The target is a bacterial ParB/Sulfiredoxin domain-containing protein, possibly just one domain of it.

Target sequence: MLMSNPELPRLYTPGVVVRRSRLGVVNPETPISVYKDAAGNHALADGNHRSYKAWVLGIAGPERVVIGTIQKDVSQDPDFRPISDLRVIED

The binder is a nanobody, which starts as: QVQLQESGGGLVQAGGSLRLSCAASGSVSSGLPMGWYRQAPGKLRELVAAINAADSTAYADSVKGRFTISRDNAKNTVYLQMNSLKAEDTAVYYCNALLFSGDDPYSYWGQGTQVTVSS

The predicted pose of the binder on its target:
């Protein structure tokens, strides 16, 4: 698909929501922090709003800084979800 | 300002299909990020399907393979094709659009359309 980069690890997050007001102020190109998981995915440590904004706008996601590892497959963990699943809350 | 009008809800037997439509009007541009959410009584509103400014799509795990979101940019309309409906799909379905005017996000919601799946 033209708007996905299949060479990048899939990005998951323990986050559930993003705030509408915060989306207005974040720069979606500012690097985010991730852990590598046991299956080669990335688990977000910081950057929910930046990552979500990039997905919504259909632009390339921010550079990812790997800051550690996590010893599970987050794609199989119900506490994690793809960035596109975050819920926008009104504030 | 953007107005969203949902249509296509109703009563349907389990295993059946419905197609929801959401027409956006007002100060709209092409490529408006849009999505469908649903809310059953006593539950939180949840994302069902979304389509971003570049026509990439995303779906809740519970609907993957059964629901398809699509868009007709010429009509500023997004659709949700719902197949193989189950009782747990019963909810009010809301259309959402997220418009950035400059850096400012504006979130718009329709009034919702009821989908009821009988067994």

The site centres on a helical patch of the target containing Trp55, Val56 and Leu57, along with helical Arg20 and Leu23 and a loop bearing Glu90. Residues are numbered sequentially along each chain, without an antibody scheme. The structures and binding effects described here may be plausible, but all are computed rather than measured. Each candidate makes one edit to the working design, meaning the best nanobody so far.

## Ala53Gly

Binder Ala53, in the CDR2 loop, forms a backbone-to-backbone hydrogen bond with target Val56 and rests against Leu57. What happens when glycine removes its methyl group?

The candidate comes out behind in the prediction, with no reliable binding pose. Glycine could still make the bond, so lost packing or added flexibility is the likelier cause.

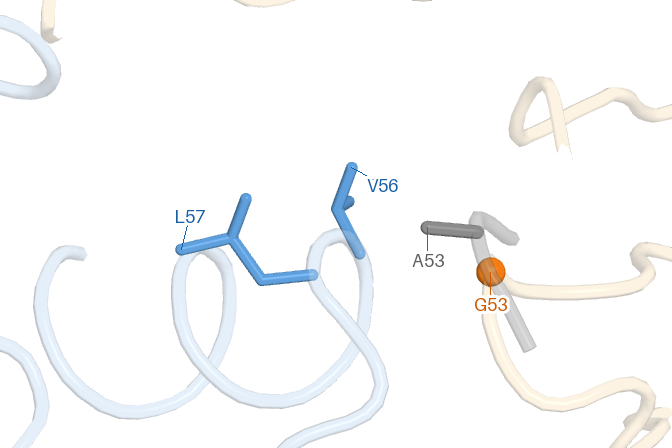
Ala53Gly beside target Val56 and Leu57, with the old side chain gray, the new one orange and target residues blue. Only one of the repeated predictions is pictured each time, with dashes for its possible hydrogen bonds; the discussion ignores those that don't recur across predictions.

## Ala53Trp

How does tryptophan fare in place of the same alanine, next to target Val56 and Leu57?

The modelled interface deteriorates, and the nanobody's placement becomes uncertain. Taken with glycine, this suggests that the position needs a little side chain but has no room for a bulky ring.

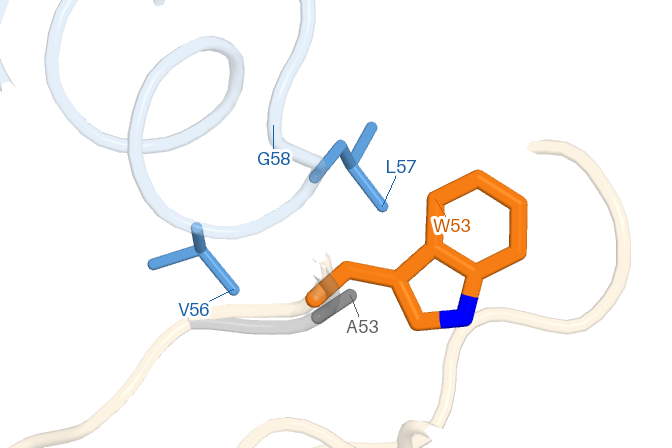
Ala53Trp with target Val56, Leu57 and Gly58.

## Ser107Tyr

In CDR3, binder Ser107 hydrogen-bonds to target Glu90. What does tyrosine, another hydroxyl bearer, do here?

It falls behind in the prediction, leaving no dependable contacts to inspect. Its rigid ring may hold the hydroxyl where the glutamate cannot use it.

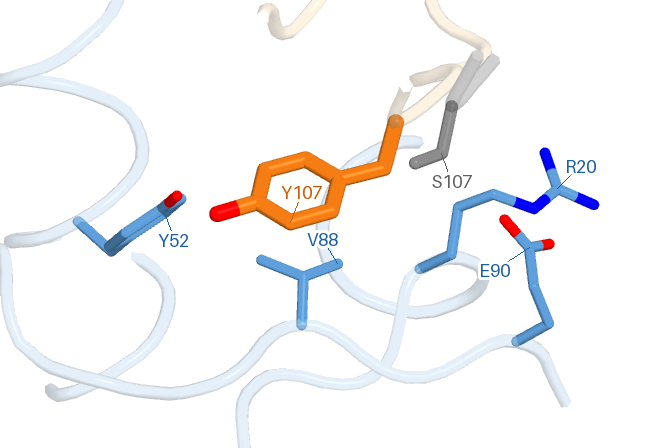
Ser107Tyr among target Arg20, Tyr52, Val88 and Glu90.

## Asn52Arg

Binder Asn52, in CDR2, hydrogen-bonds to the backbone of target Trp55 and lies against Trp55 and Val56. How does arginine compare?

The modelled interface deteriorates, and no convincing pose emerges. Arginine can donate hydrogen bonds, but it is probably too long to reproduce asparagine's close fit.

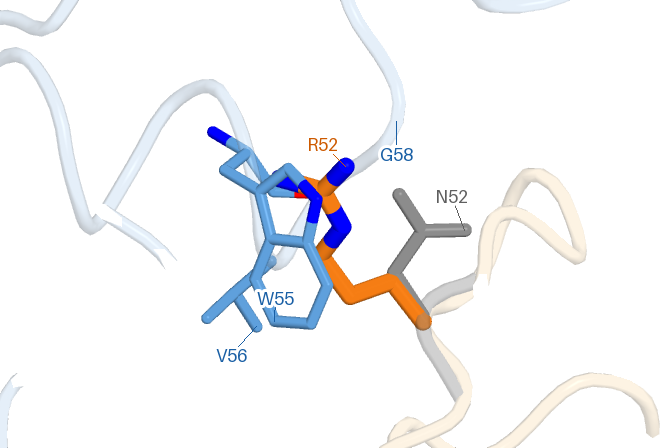
Asn52Arg laid onto the earlier design's pose, with target Trp55, Val56 and Gly58.

## Phe100Tyr

The ring of binder Phe100, in CDR3, nestles against target Leu23, Lys53 and Leu57. What follows from adding a hydroxyl to make tyrosine?

This candidate comes out behind, and the prediction cannot place it reliably. A likely reason is the cost of burying a polar group among leucines.

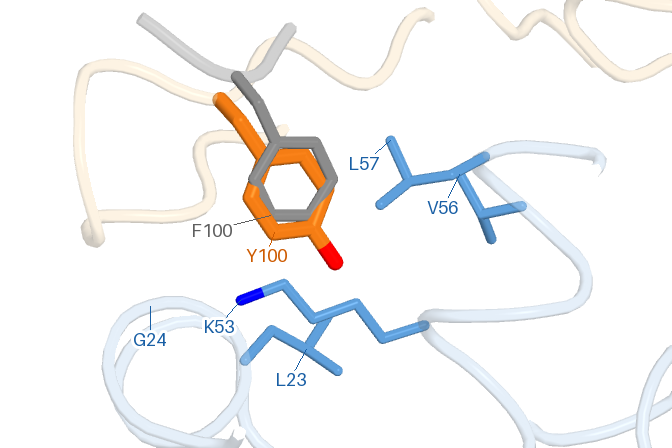
Phe100Tyr overlaid on the earlier pose, with target Leu23, Gly24, Lys53, Val56 and Leu57.

## Leu98Arg

Binder Leu98, in CDR3, makes a nonpolar contact with target Val56. What if it becomes arginine?

The modelled interface deteriorates, with the binding geometry left unresolved. The charge may be poorly accommodated beside valine, whose side chain offers nothing to replace water.

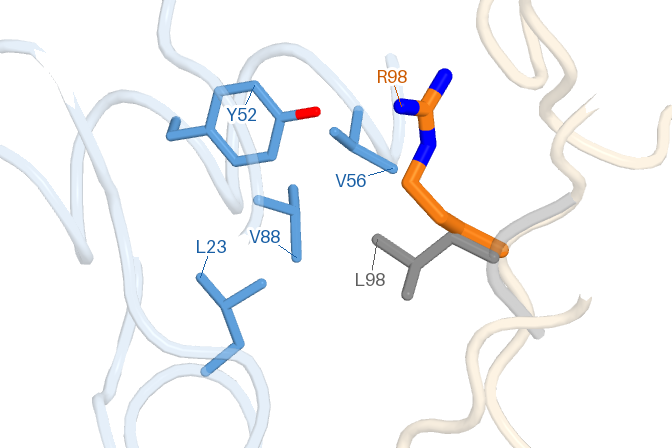
Leu98Arg overlaid on the earlier pose, with target Leu23, Tyr52, Val56 and Val88.

## Ala50Trp

Binder Ala50, in CDR2, sits against target Trp55. How does a tryptophan facing that tryptophan perform?

The prediction puts it behind and yields no trustworthy arrangement. Aromatic rings can stack, but the target's ring may already fill the space that alanine leaves.

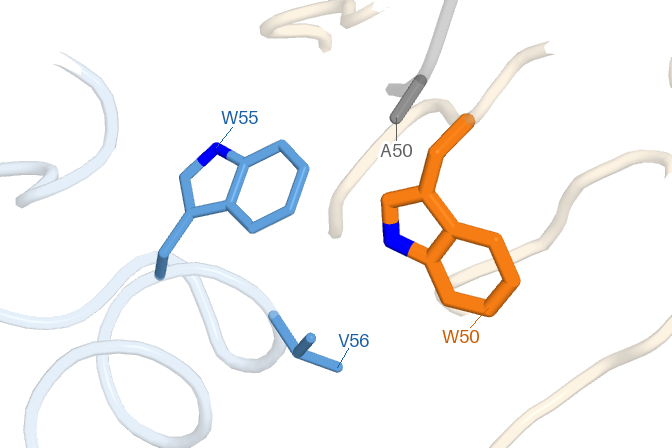
Ala50Trp beside target Trp55 and Val56.

## Pro105Val

In CDR3, binder Pro105 hydrogen-bonds through its backbone to target Arg20 and touches Arg20, Leu23 and Gly24. What does valine change?

The modelled interface improves, and Pro105Val enters the working design. Valine keeps the bond and the packing with target Arg20 and Leu23, though not Gly24. Binder Phe100 gains contact with target Val56, while binder Leu98 loses it and framework Leu47 parts from target Asp85. Removing proline's constraint may let the loop settle more comfortably.

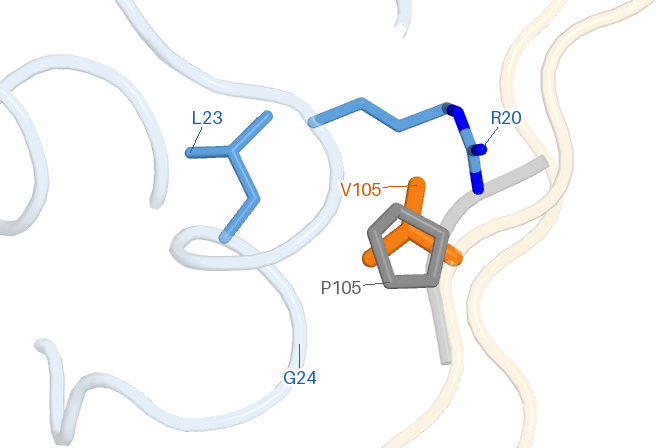
Pro105Val with target Arg20, Leu23 and Gly24.

## Ser107Gln

Binder Ser107 still hydrogen-bonds to target Glu90. How does glutamine fare in its place?

The candidate comes out far ahead in the prediction, so the working design now carries Ser107Gln too. Glutamine retains the bond to target Glu90, adds one to the backbone of Val88 and leans against that valine. Elsewhere, binder Leu47 regains target Asp85, and binder Asp103 meets target Val25. A flexible amide apparently bridges partners that short serine and rigid tyrosine cannot.

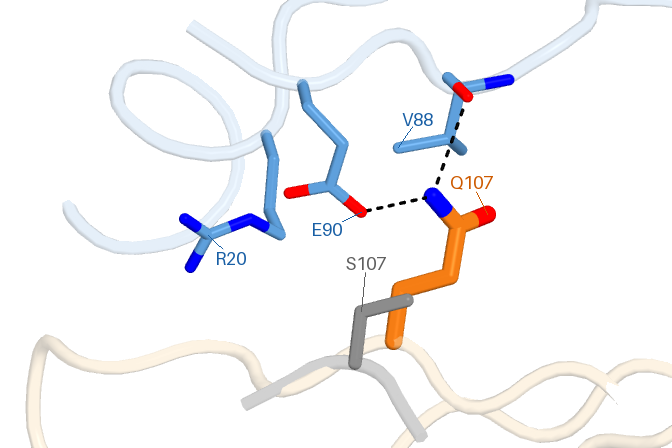
Ser107Gln with target Arg20, Val88 and Glu90.

## Asn52Ala

Binder Asn52 retains its bond to the target's Trp55 backbone and its packing with Trp55 and Val56. What if it shrinks to alanine?

The modelled interface deteriorates sharply, and the pose becomes unreliable. Alanine's side chain cannot hydrogen-bond and fills less space, either of which could explain the loss.

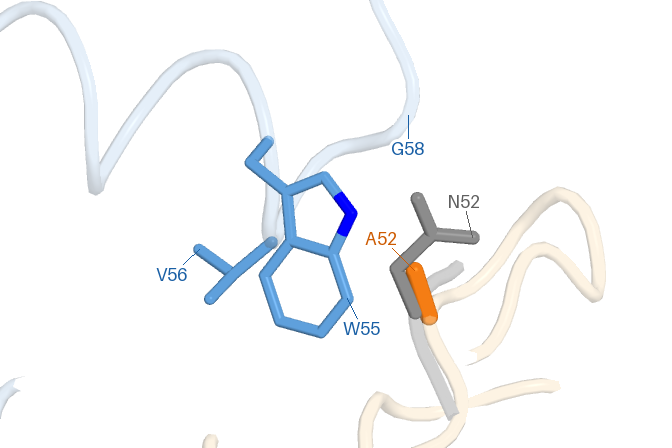
Asn52Ala overlaid on the earlier pose, with target Trp55, Val56 and Gly58.

## Pro33Thr

Binder Pro33, in CDR1, rests on target Val56. How does threonine compare?

It comes out behind in the prediction, even though it keeps that contact and adds a hydrogen bond to the Val56 backbone. The contacts do not explain this; perhaps proline's rigidity is worth more than the extra bond.

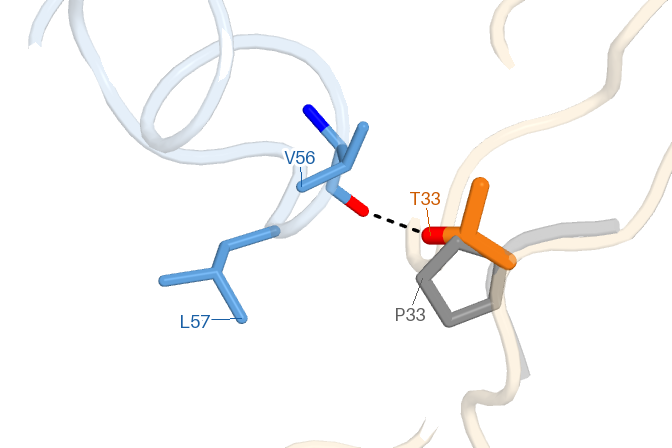
Pro33Thr beside target Val56 and Leu57.

## Leu98Pro

In the working design, binder Leu98 only grazes target Tyr52, Val56 and Val88. What happens with proline here?

The candidate lands far behind in the prediction, without a credible pose. Proline removes a backbone hydrogen-bond donor and some nonpolar bulk, which may distort the base of CDR3.

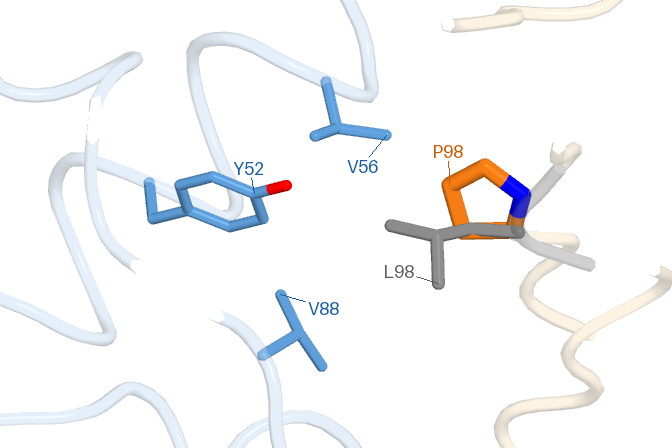
Leu98Pro with target Tyr52, Val56 and Val88.

## Asn52Leu

Leucine is nonpolar and roughly asparagine's size. How does it serve at binder position 52, where asparagine touches target Trp55 and Val56 and bonds to the Trp55 backbone?

The modelled interface deteriorates greatly, and no firm placement is found. Similar size seems insufficient without the amide's hydrogen bond.

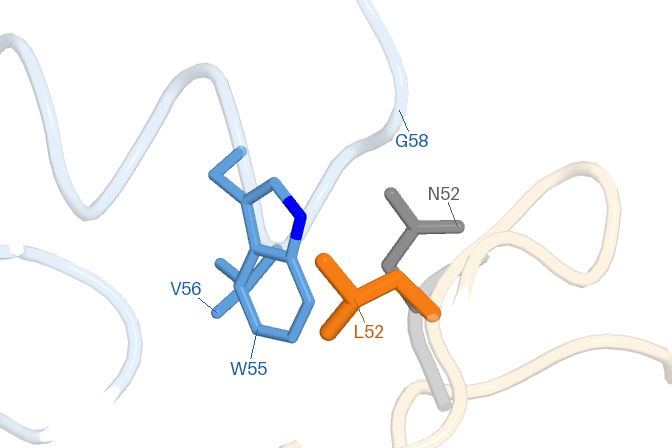
Asn52Leu overlaid on the earlier pose, with target Trp55, Val56 and Gly58.

## Pro33Val

What if binder Pro33, lying against target Val56, becomes valine?

The prediction places this candidate far behind. The new valine still touches target Val56, but binder Leu47 loses contact with target Asp85. Since both replacements preserve the local contact, proline's contribution is plausibly the shape it gives CDR1.

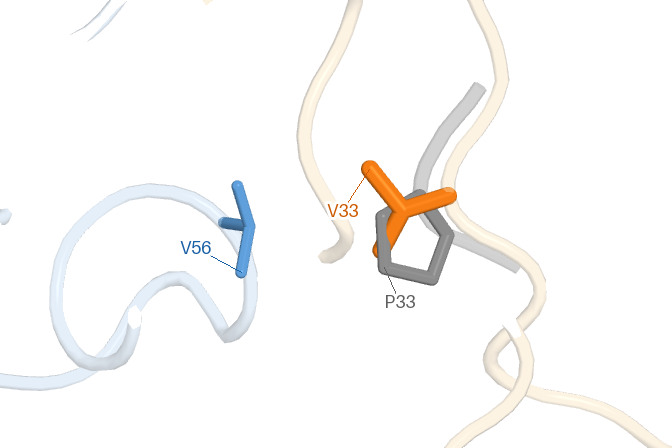
Pro33Val beside target Val56.

## Ser56Arg

Binder Ser56, in CDR2, hydrogen-bonds to target Asn5. What is the effect of a long, charged arginine there?

The modelled interface improves, and Ser56Arg joins the working design. Arginine gives up the bond and merely brushes target Asn5, Pro6 and Trp55, so the contacts leave the gain unexplained.

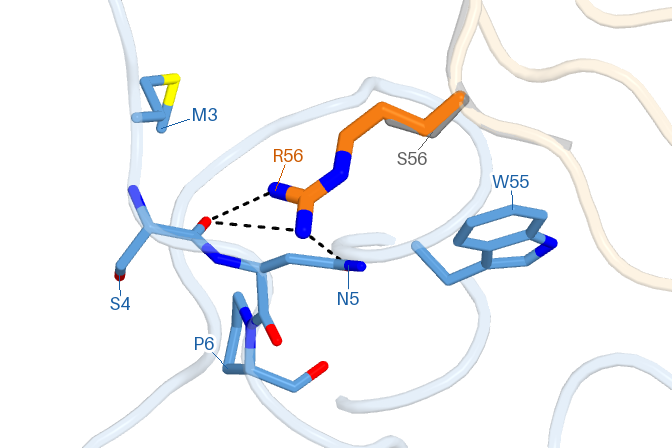
Ser56Arg with target Met3, Ser4, Asn5, Pro6 and Trp55.

## Asn52Phe

Binder Asn52 lies against target Trp55 and Val56, bonded to the tryptophan's backbone. How does an aromatic phenylalanine do instead?

It comes out far behind in the prediction, with its position on the target uncertain. As with the other replacements here, the probable problem is the loss of a compact, well-placed hydrogen-bonding group.

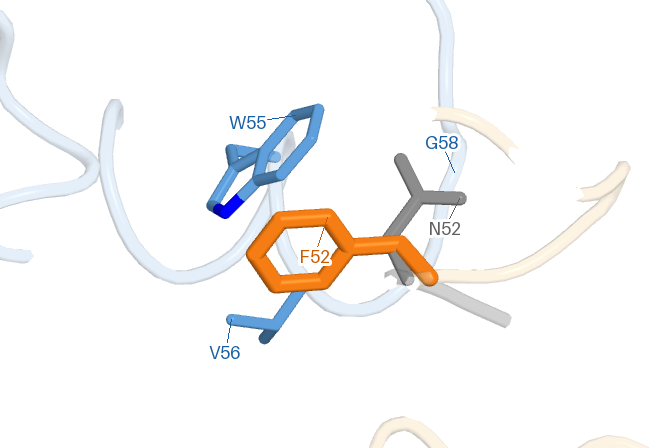
Asn52Phe overlaid on the earlier pose, with target Trp55, Val56 and Gly58.

## What the target asks of a binder

The best design combines Pro105Val, Ser107Gln and Ser56Arg. It comes out far ahead of the start in the prediction, with a confidently modelled interface.

Its sequence is: QVQLQESGGGLVQAGGSLRLSCAASGSVSSGLPMGWYRQAPGKLRELVAAINAADRTAYADSVKGRFTISRDNAKNTVYLQMNSLKAEDTAVYYCNALLFSGDDVYQYWGQGTQVTVSS

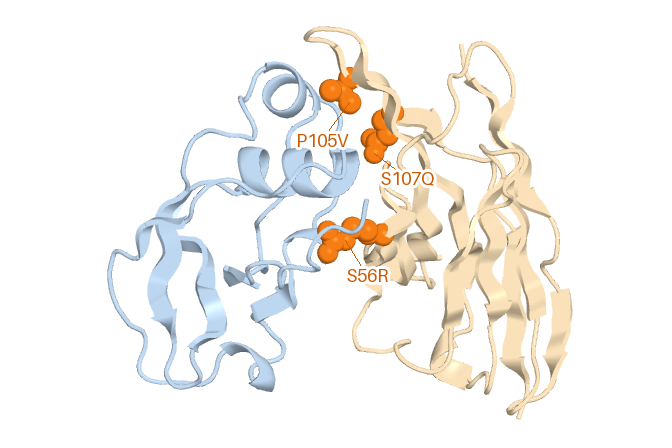
The whole final complex, with the target pale blue, the binder pale orange and side chains that differ from the start as orange spheres.

The predictions favor a binder that fits closely around target Trp55, Val56 and Leu57 while hydrogen-bonding to their exposed backbone. On the nanobody, that means a compact amide at 52, small alanines at 50 and 53, proline at 33 and a nonpolar ring at 100. Leucine is preferred at binder position 98, where it ends up against target Val88.

Beyond that patch, the largest predicted gain comes from glutamine at binder position 107, which links target Val88 and Glu90. Valine at binder position 105 suits target Arg20 and Leu23, and arginine at binder position 56 is favored for unclear reasons.

The predictions argue against replacing binder Asn52 or Pro33, putting bulky rings at 50, 53 or 107, using glycine at 53, adding a hydroxyl at 100, or placing arginine or proline at 98.